# Side-chain requirements for a minibinder against a DUF4826 domain-containing protein

This site on the DUF4826 domain-containing protein poses a problem of mixed chemistry. Aromatic and aliphatic side chains lie among charged and amide groups, spread over helices, strands and loops. A binder must cover the nonpolar surface without depriving the neighbouring polar groups of hydrogen-bond partners.

Target sequence: MAIQLPPMSQEETSKWVREQFQAANKFLAENGIISDRVLTKDSRYLAPYVAVWKFTTQDRKELWLVNGDVPTDVAGKKAADNARDALRYFSFQWQLKAQNLMADEQAMADPTKQQYANYLVNRAETIYEVVDSPELWEAPAEDQSNG

Starting binder, 76 residues: EEYTKESVIEVLEFPMYDDDDGLIYTVYLFRLENGGYVLQLVYYPDGPDGDFYIIRAEFESEEEFNEALELLKEYR

Modelled complex:
Amino acid sequence: MAIQLPPMSQEETSKWVREQFQAANKFLAENGIISDRVLTKDSRYLAPYVAVWKFTTQDRKELWLVNGDVPTDVAGKKAADNARDALRYFSFQWQLKAQNLMADEQAMADPTKQQYANYLVNRAETIYEVVDSPELWEAPAEDQSNG
Amino acid sequence: EEYTKESVIEVLEFPMYDDDDGLIYTVYLFRLENGGYVLQLVYYPDGPDGDFYIIRAEFESEEEFNEALELLKEYR
């Protein structure tokens, strides 16, 4: 089933993207990753569901970050060659995490971990539909810089 | 590995809010295990000319870092 983005004004989309940008950098900082710049041509913002960011870091490496209505996560640049494939990678990773939790007897006895596993499955399935919706990927990132 | 975590001893966060616009920018101060001190400004201006700004500066001394820290503390 193809996913359509709900209608949002340009102002609403920009505000959402701004919030995700700040949240992304907060996550990186808290994890000891000092970012240098966003590679906007490689990044994708699919408000209100998910943003996929490509960042350079202070040590001149590149990483993918995903956030929004999904678990925030990071991966090295080798995980994918583009934002669509990066999102596919994260969806797969969340599915694997959920399977590992569900196979862990101690984790499933903990209601918080049980809820987390269910959340990961739900998010992975939703994001798979986003990945599998070609019209979401035919256009360039919403805000192409004038560079 | 494609990226590495910095050896960060301490990170301090200073978000700046506007009453009407919410979060405008955030400043991070990093104290590194190798003795380095980094300031990072994270800003996304509102409007059609908006871009993602991540601006970094390194301090030459702990004294400069502490001066920046004291100024940021005065900023609500």

All structures here, and the direction of every change in binding, come from computation and have not been checked by measurement. Each trial modifies the incumbent, the best design so far, and is compared with it. Replacements always refer to the binder and carry forward only when the variant becomes the incumbent.

## The sheet face and its flanking loops

Trial 1 combines Leu23Lys in strand 2 with Ile54Leu in strand 4. Leu23 rests on the target's Gln22, and Ile54 on its Phe21, Ser35, Asp36, Arg37 and Phe55. The modelled interaction gets much weaker, and no reliable bound arrangement emerges. Either the added charge or the altered branching could be responsible.

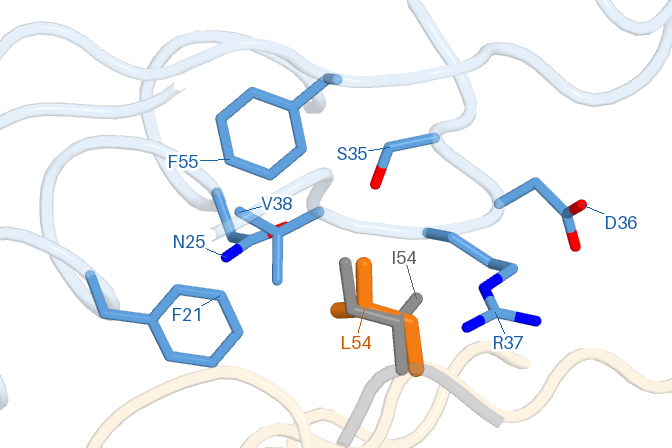
Binder replacement Ile54Leu, with the old side chain gray, the new one orange, and target residues including Phe21 and Phe55 blue. Dashes in these pictures mark polar contacts in a single prediction; the text goes by what most predictions agree on, which may be fewer bonds.

Trial 2 makes Tyr3Asn and Tyr43Arg. Tyr3, in the N-terminal loop, lies against target Ile33, Leu63, Val74 and Ala75, while Tyr43 in strand 3 only grazes target Phe21 and Gln22. The modelled interaction weakens. Asn3 finds no lasting partner, Arg43 remains peripheral, and binder Thr4 and Glu6 lose hydrogen bonds. Removing a ring from a nonpolar patch is the likelier cause, although it is not isolated.

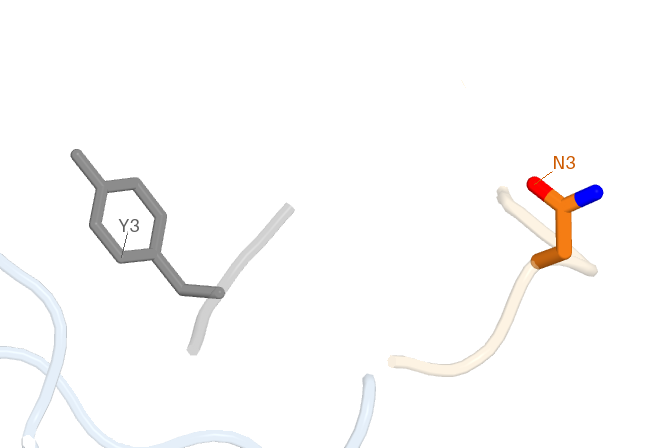
Tyr3Asn, with the old binder superimposed on the new pose.

Trial 3 alters strand 3 with Val38Ile and Val42His. Val38 touches target Ile34; Val42 meets target Phe21 and Asn25 and forms a backbone hydrogen bond to Gln22. The result is a much weaker modelled interaction, with no dependable placement of the binder. Both side chains grow, so crowding at either position is plausible.

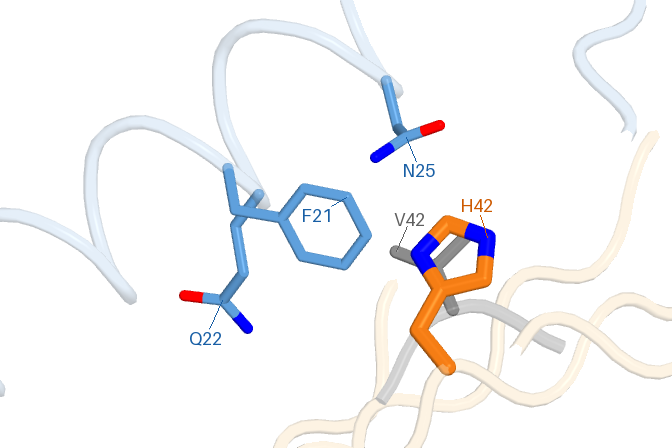
Val42His beside target Phe21, Gln22 and Asn25.

In trial 4, Tyr44Phe removes the hydroxyl from a strand 3 ring lying against target Arg18 and Phe21. The modelled interaction gets weaker. Phe44 keeps only the Arg18 contact, and binder Arg56 loses its hydrogen bond to target Gln58. The hydroxyl may suit this partly polar environment, though it has no evident bonding partner.

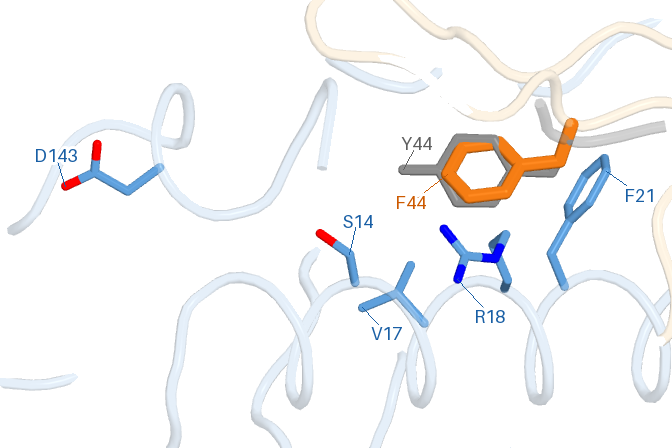
Tyr44Phe with target Val17, Arg18 and Phe21.

Trial 5 introduces Ile54Asp, where isoleucine contacts target Phe21, Phe55 and the stretch from Ser35 to Arg37. The modelled interaction becomes much weaker, and the binder cannot be placed reliably. A carboxylate probably pays heavily to shed water beside aromatic rings, and target Asp36 may repel it.

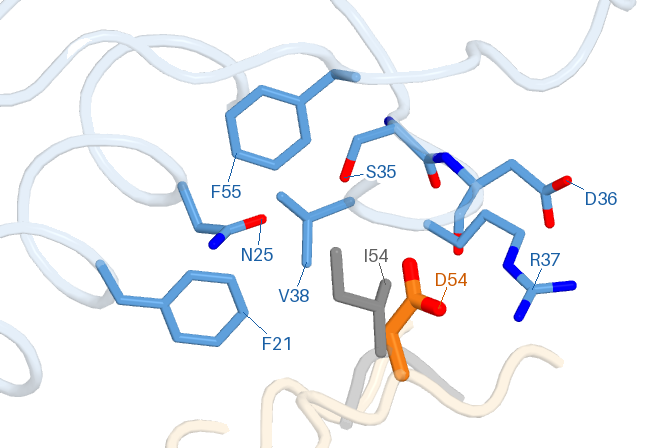
Ile54Asp among target Phe21, Asp36 and Phe55.

## The rim of the interface

Trial 6 pairs Glu2Asn with Arg56Leu. Glu2 touches target Gly76, while Arg56 in strand 4 forms a salt bridge with target Asp36 and a hydrogen bond to Gln58. The modelled interaction is essentially unchanged, and the incumbent stays. Asn2 only brushes target Lys61, whereas Leu56 lies against target Ile34, Asp36 and Gln58. Nonpolar contact may offset the lost polar bonds, or the two replacements may cancel.

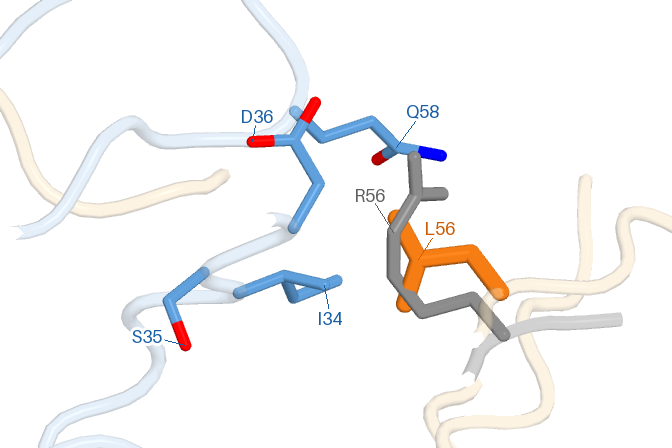
Arg56Leu near target Ile34, Asp36 and Gln58.

Trial 7 joins Glu2Asn, beside target Gly76, with Tyr44Phe, beside target Arg18 and Phe21. A weaker modelled interaction follows. These contacts persist, and Phe44 also reaches target Val17, so lost packing does not explain the result. The missing hydroxyl, shared with trial 4, is the more likely cause.

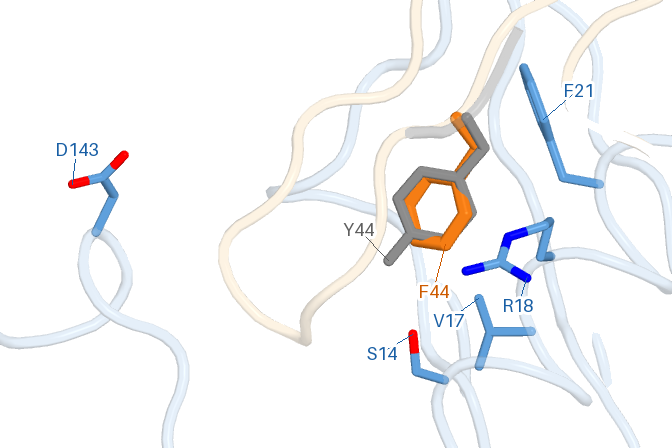
Tyr44Phe amid target Ser14, Val17, Arg18 and Phe21.

Trial 8 makes Glu2Asp and Tyr28Trp. Glu2 contacts target Gly76; Tyr28 in strand 2 rests on target Ala29 and hydrogen-bonds to the backbone of Lys26. The modelled interaction weakens. Asp2 scarcely reaches its neighbour, and Trp28 covers target Lys26 and Ala29 without the hydrogen bond. A larger ring may not compensate for that bond, although the shorter acid could also contribute.

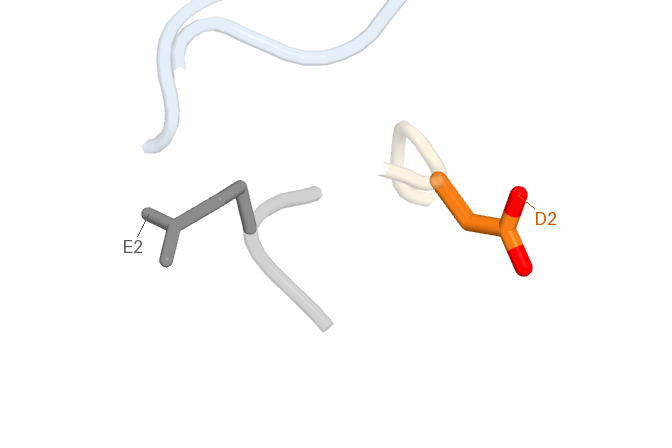
Glu2Asp, with the old binder overlaid on the new pose.

Trial 9 changes the loop between strands 3 and 4 with Asp46Trp and Phe52Pro. Asp46 forms a salt bridge with target Arg18, and Phe52 contacts target Val17, Phe21, Val38, Thr40, Tyr45 and Trp53. The modelled interaction gets stronger, and this variant becomes the incumbent. Trp46 lies against target Arg18, while Pro52 retains target Phe21, Val38 and Thr40. Binder Thr4 exchanges its hydrogen bond to target Asp59 for a backbone bond to Thr57. Tryptophan often pairs well with arginine, and proline may stiffen the loop, but neither can be credited alone.

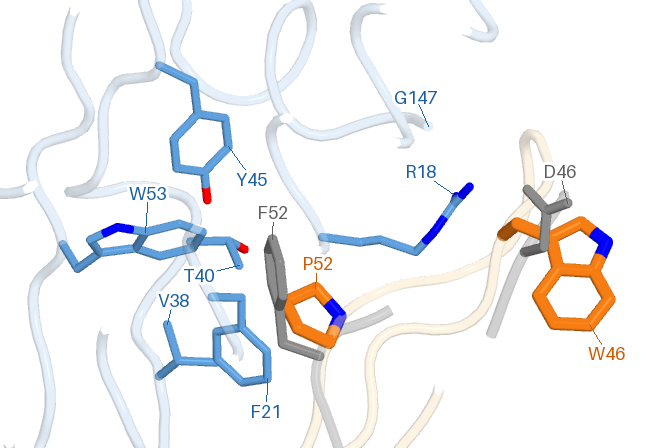
Phe52Pro and Asp46Trp with target Arg18, Phe21, Val38 and Thr40.

Trial 10 tests Val8His in the N-terminal loop, where valine only skims target Gly32. The modelled interaction is much weaker, leaving no trustworthy complex. So marginal a contact does not explain the loss; histidine may disturb the binder's own packing.

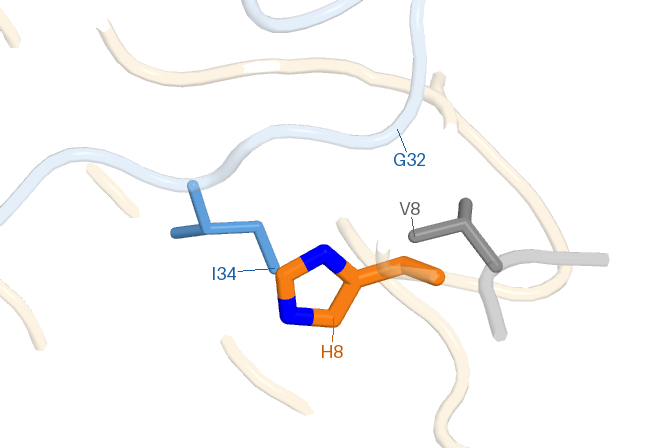
Val8His, overlaid on the earlier design's pose, near target Gly32 and Ile34.

In trial 11, Tyr28Met replaces the ring that covers target Lys26 and Ala29 and bonds to the Lys26 backbone. The modelled interaction weakens sharply, and the binder's position becomes uncertain. Flexible methionine offers neither a flat surface nor a hydroxyl, and both probably matter here.

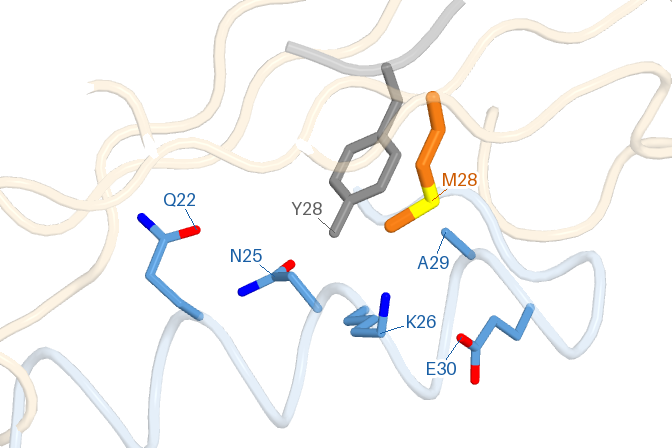
Tyr28Met, placed in the earlier design's pose, beside target Lys26 and Ala29.

Trial 12 makes Glu1Met at the binder's N-terminus, which touches target Lys78. The outcome is a much weaker modelled interaction with no well-defined binding mode. Losing negative charge near a lysine may contribute, but this contact hardly accounts for the size of the effect.

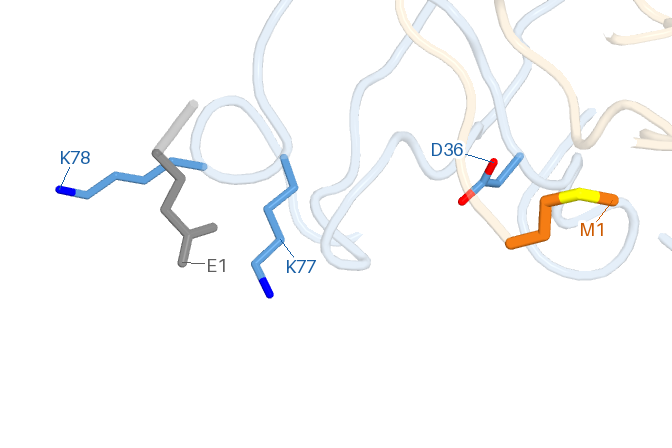
Glu1Met, superimposed on the earlier design's pose, near target Lys77 and Lys78.

## Positions facing the target helix

Trial 13 combines Val42Leu with the reversion Trp46Asp. Val42 sits against target Phe21 and Asn25, and Trp46 against target Arg18. The modelled interaction gets much weaker. Leu42 loses target Phe21, Asp46 fails to restore its salt bridge, and binder Tyr28 loses its hydrogen bond. Leucine may displace the sheet from the helix, but its effect cannot be separated from the loss of tryptophan.

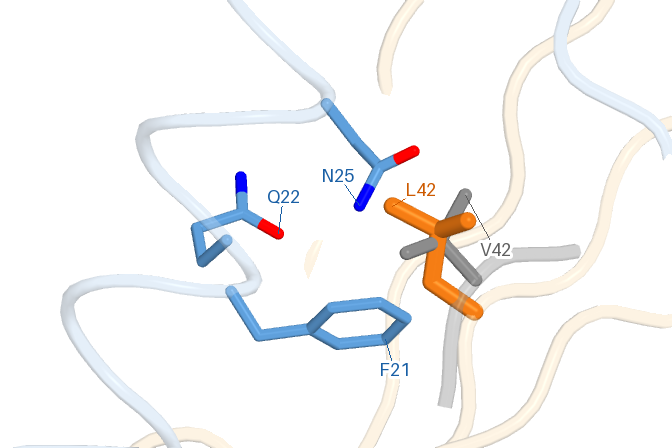
Val42Leu facing target Phe21, Gln22 and Asn25.

Trial 14 makes Glu13Asp in strand 1 together with Tyr28His. Both original residues engage target Lys26, the glutamate through a salt bridge and the tyrosine through packing and a bond to its backbone. The modelled interaction weakens greatly, and no credible complex results. Both new side chains are shorter and may fall short of that lysine.

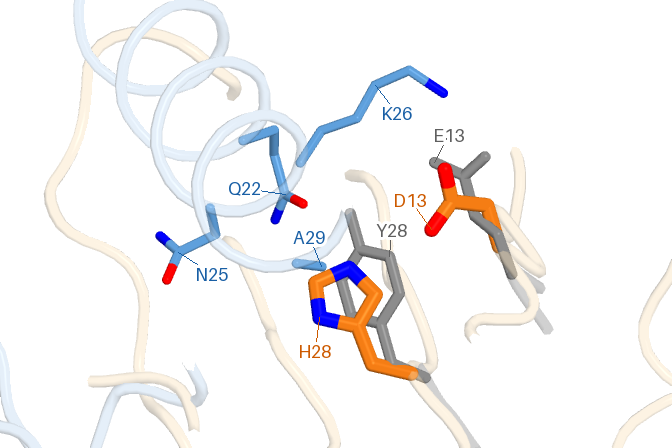
Tyr28His and Glu13Asp, overlaid on the earlier design's pose, with target Lys26 and Ala29.

Trial 15 tests Val42Asn alone, at the contact with target Phe21 and Asn25. The modelled interaction gets weaker. Asn42 keeps both neighbours and adds a hydrogen bond to Asn25, but binder Ile54 loses target Phe21. The new bond probably does not repay the cost of burying an amide.

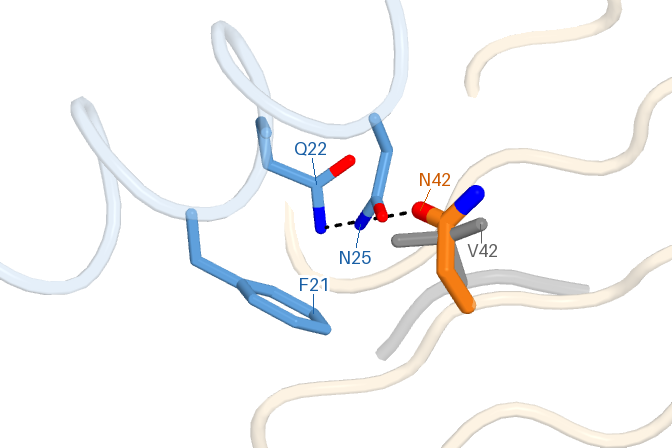
Val42Asn alongside target Phe21, Gln22 and Asn25.

Trial 16 couples Val42Ser with the reversion Pro52Phe. Val42 touches target Phe21 and Asn25, and Pro52 touches target Phe21, Val38 and Thr40. A much weaker modelled interaction results, without a reliable bound geometry. Because the starting design accommodates Phe52, the small polar serine is a reasonable suspect, though the reversion may add to the loss.

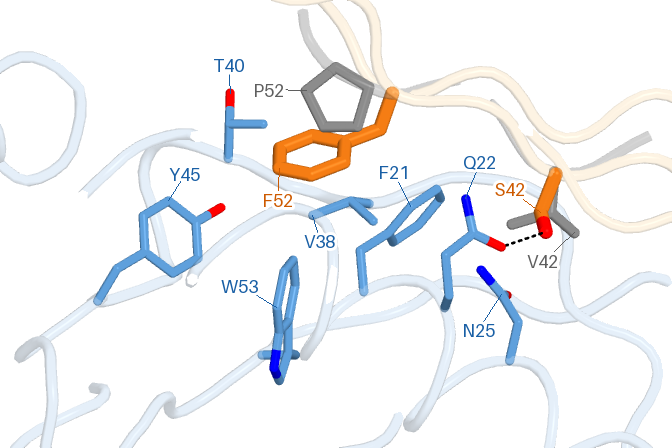
Pro52Phe and Val42Ser with target Phe21, Asn25, Val38 and Thr40.

In trial 17, Tyr28Phe removes the hydroxyl that bonds to the backbone of target Lys26. The modelled interaction weakens. Phe28 still covers target Lys26 and Ala29 and also reaches Asn25. The loss is milder than with methionine, suggesting that ring and hydroxyl each contribute.

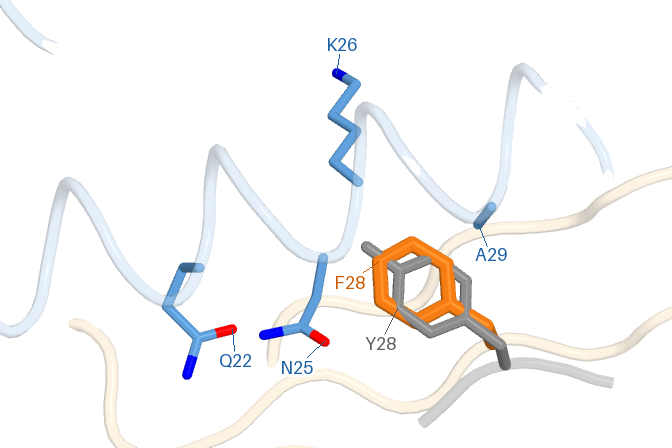
Tyr28Phe beside target Asn25, Lys26 and Ala29.

## Strand 4 and the N-terminus

Trial 18 introduces Arg56Ile, where arginine pairs with target Asp36 and hydrogen-bonds to Gln58. The modelled interaction gets stronger, making this variant the incumbent. Ile56 rests on target Asp36, binder Glu2 gains a salt bridge with target Lys78, and binder Lys5 meets target Ile33. A β-branched residue suits a strand and may let the N-terminus settle more favorably, so the benefit could be indirect. Leucine in trial 6 came with the removal of Glu2, which might have masked a similar gain.

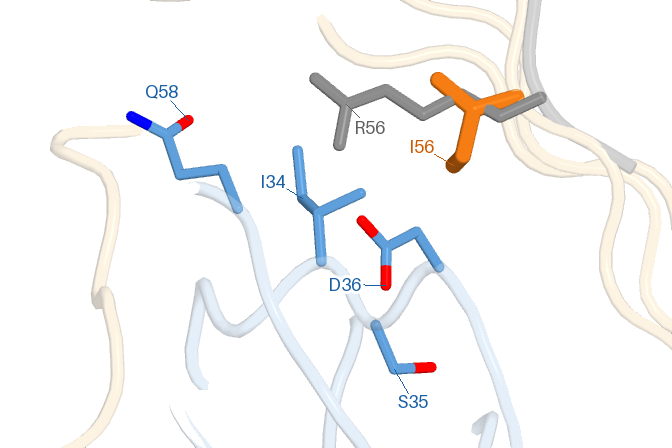
Arg56Ile near target Ile34, Asp36 and Gln58.

Trial 19 combines Glu1Met and Glu2Asn. Glu1 now has no persistent partner, whereas Glu2 touches target Gly76, bonds to the backbone of Lys77 and Lys78, and pairs with the Lys78 charge. The modelled interaction becomes weaker. Neither new residue holds a contact, and binder Tyr3 loses target Ala75 and Gly76. Losing the Glu2 carboxylate probably loosens this segment, although Met1 may share responsibility.

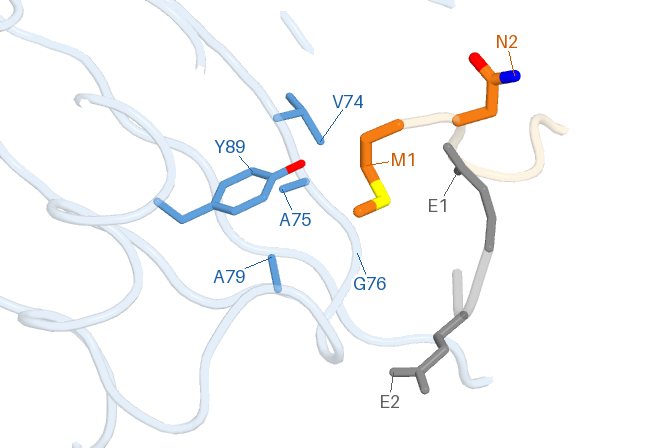
Glu2Asn and Glu1Met near target Val74, Ala75 and Gly76, with the old binder overlaid on the new pose.

## The whole interface

The best design is the variant from trial 18, carrying Asp46Trp, Phe52Pro and Arg56Ile. Its modelled interaction is much stronger than that of the starting binder, and its interface is predicted with confidence.

Final sequence: EEYTKESVIEVLEFPMYDDDDGLIYTVYLFRLENGGYVLQLVYYPWGPDGDPYIIIAEFESEEEFNEALELLKEYR

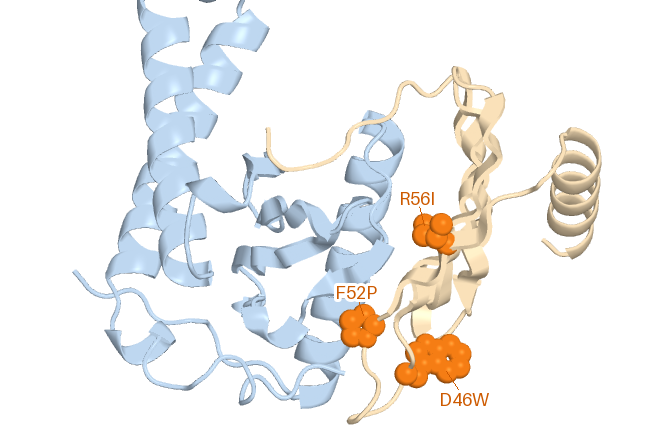
The final complex, with the target pale blue, the binder pale orange, and side chains that differ from the start as orange spheres.

The predictions favor compact, nonpolar, β-branched side chains on the binder's sheet: Val42 against target Phe21 and Asn25, Ile54 beside target Phe55, and Ile56 over target Asp36. Along the target helix they favor tyrosine at binder positions 28 and 44, with the former bonding to the backbone of target Lys26. In the adjoining binder loop, Trp46 and Pro52 are favored as a pair.

Charge appears useful in some places and dispensable in others. The starting salt bridges to target Arg18 and Asp36 can give way to packing, while binder Glu2 and Glu13 seem worth keeping opposite target Lys78 and Lys26. Support for these acids, and for binder Tyr3 on the target's Ile33 and Leu63, comes only from combined replacements.

The predictions disfavor polar residues at binder position 42, and probably larger ones, as well as an acid at 54 and the loss of the hydroxyl at 28 or 44. They also disfavor histidine at 8 and methionine at 1, so a position with little target contact is not necessarily free to change.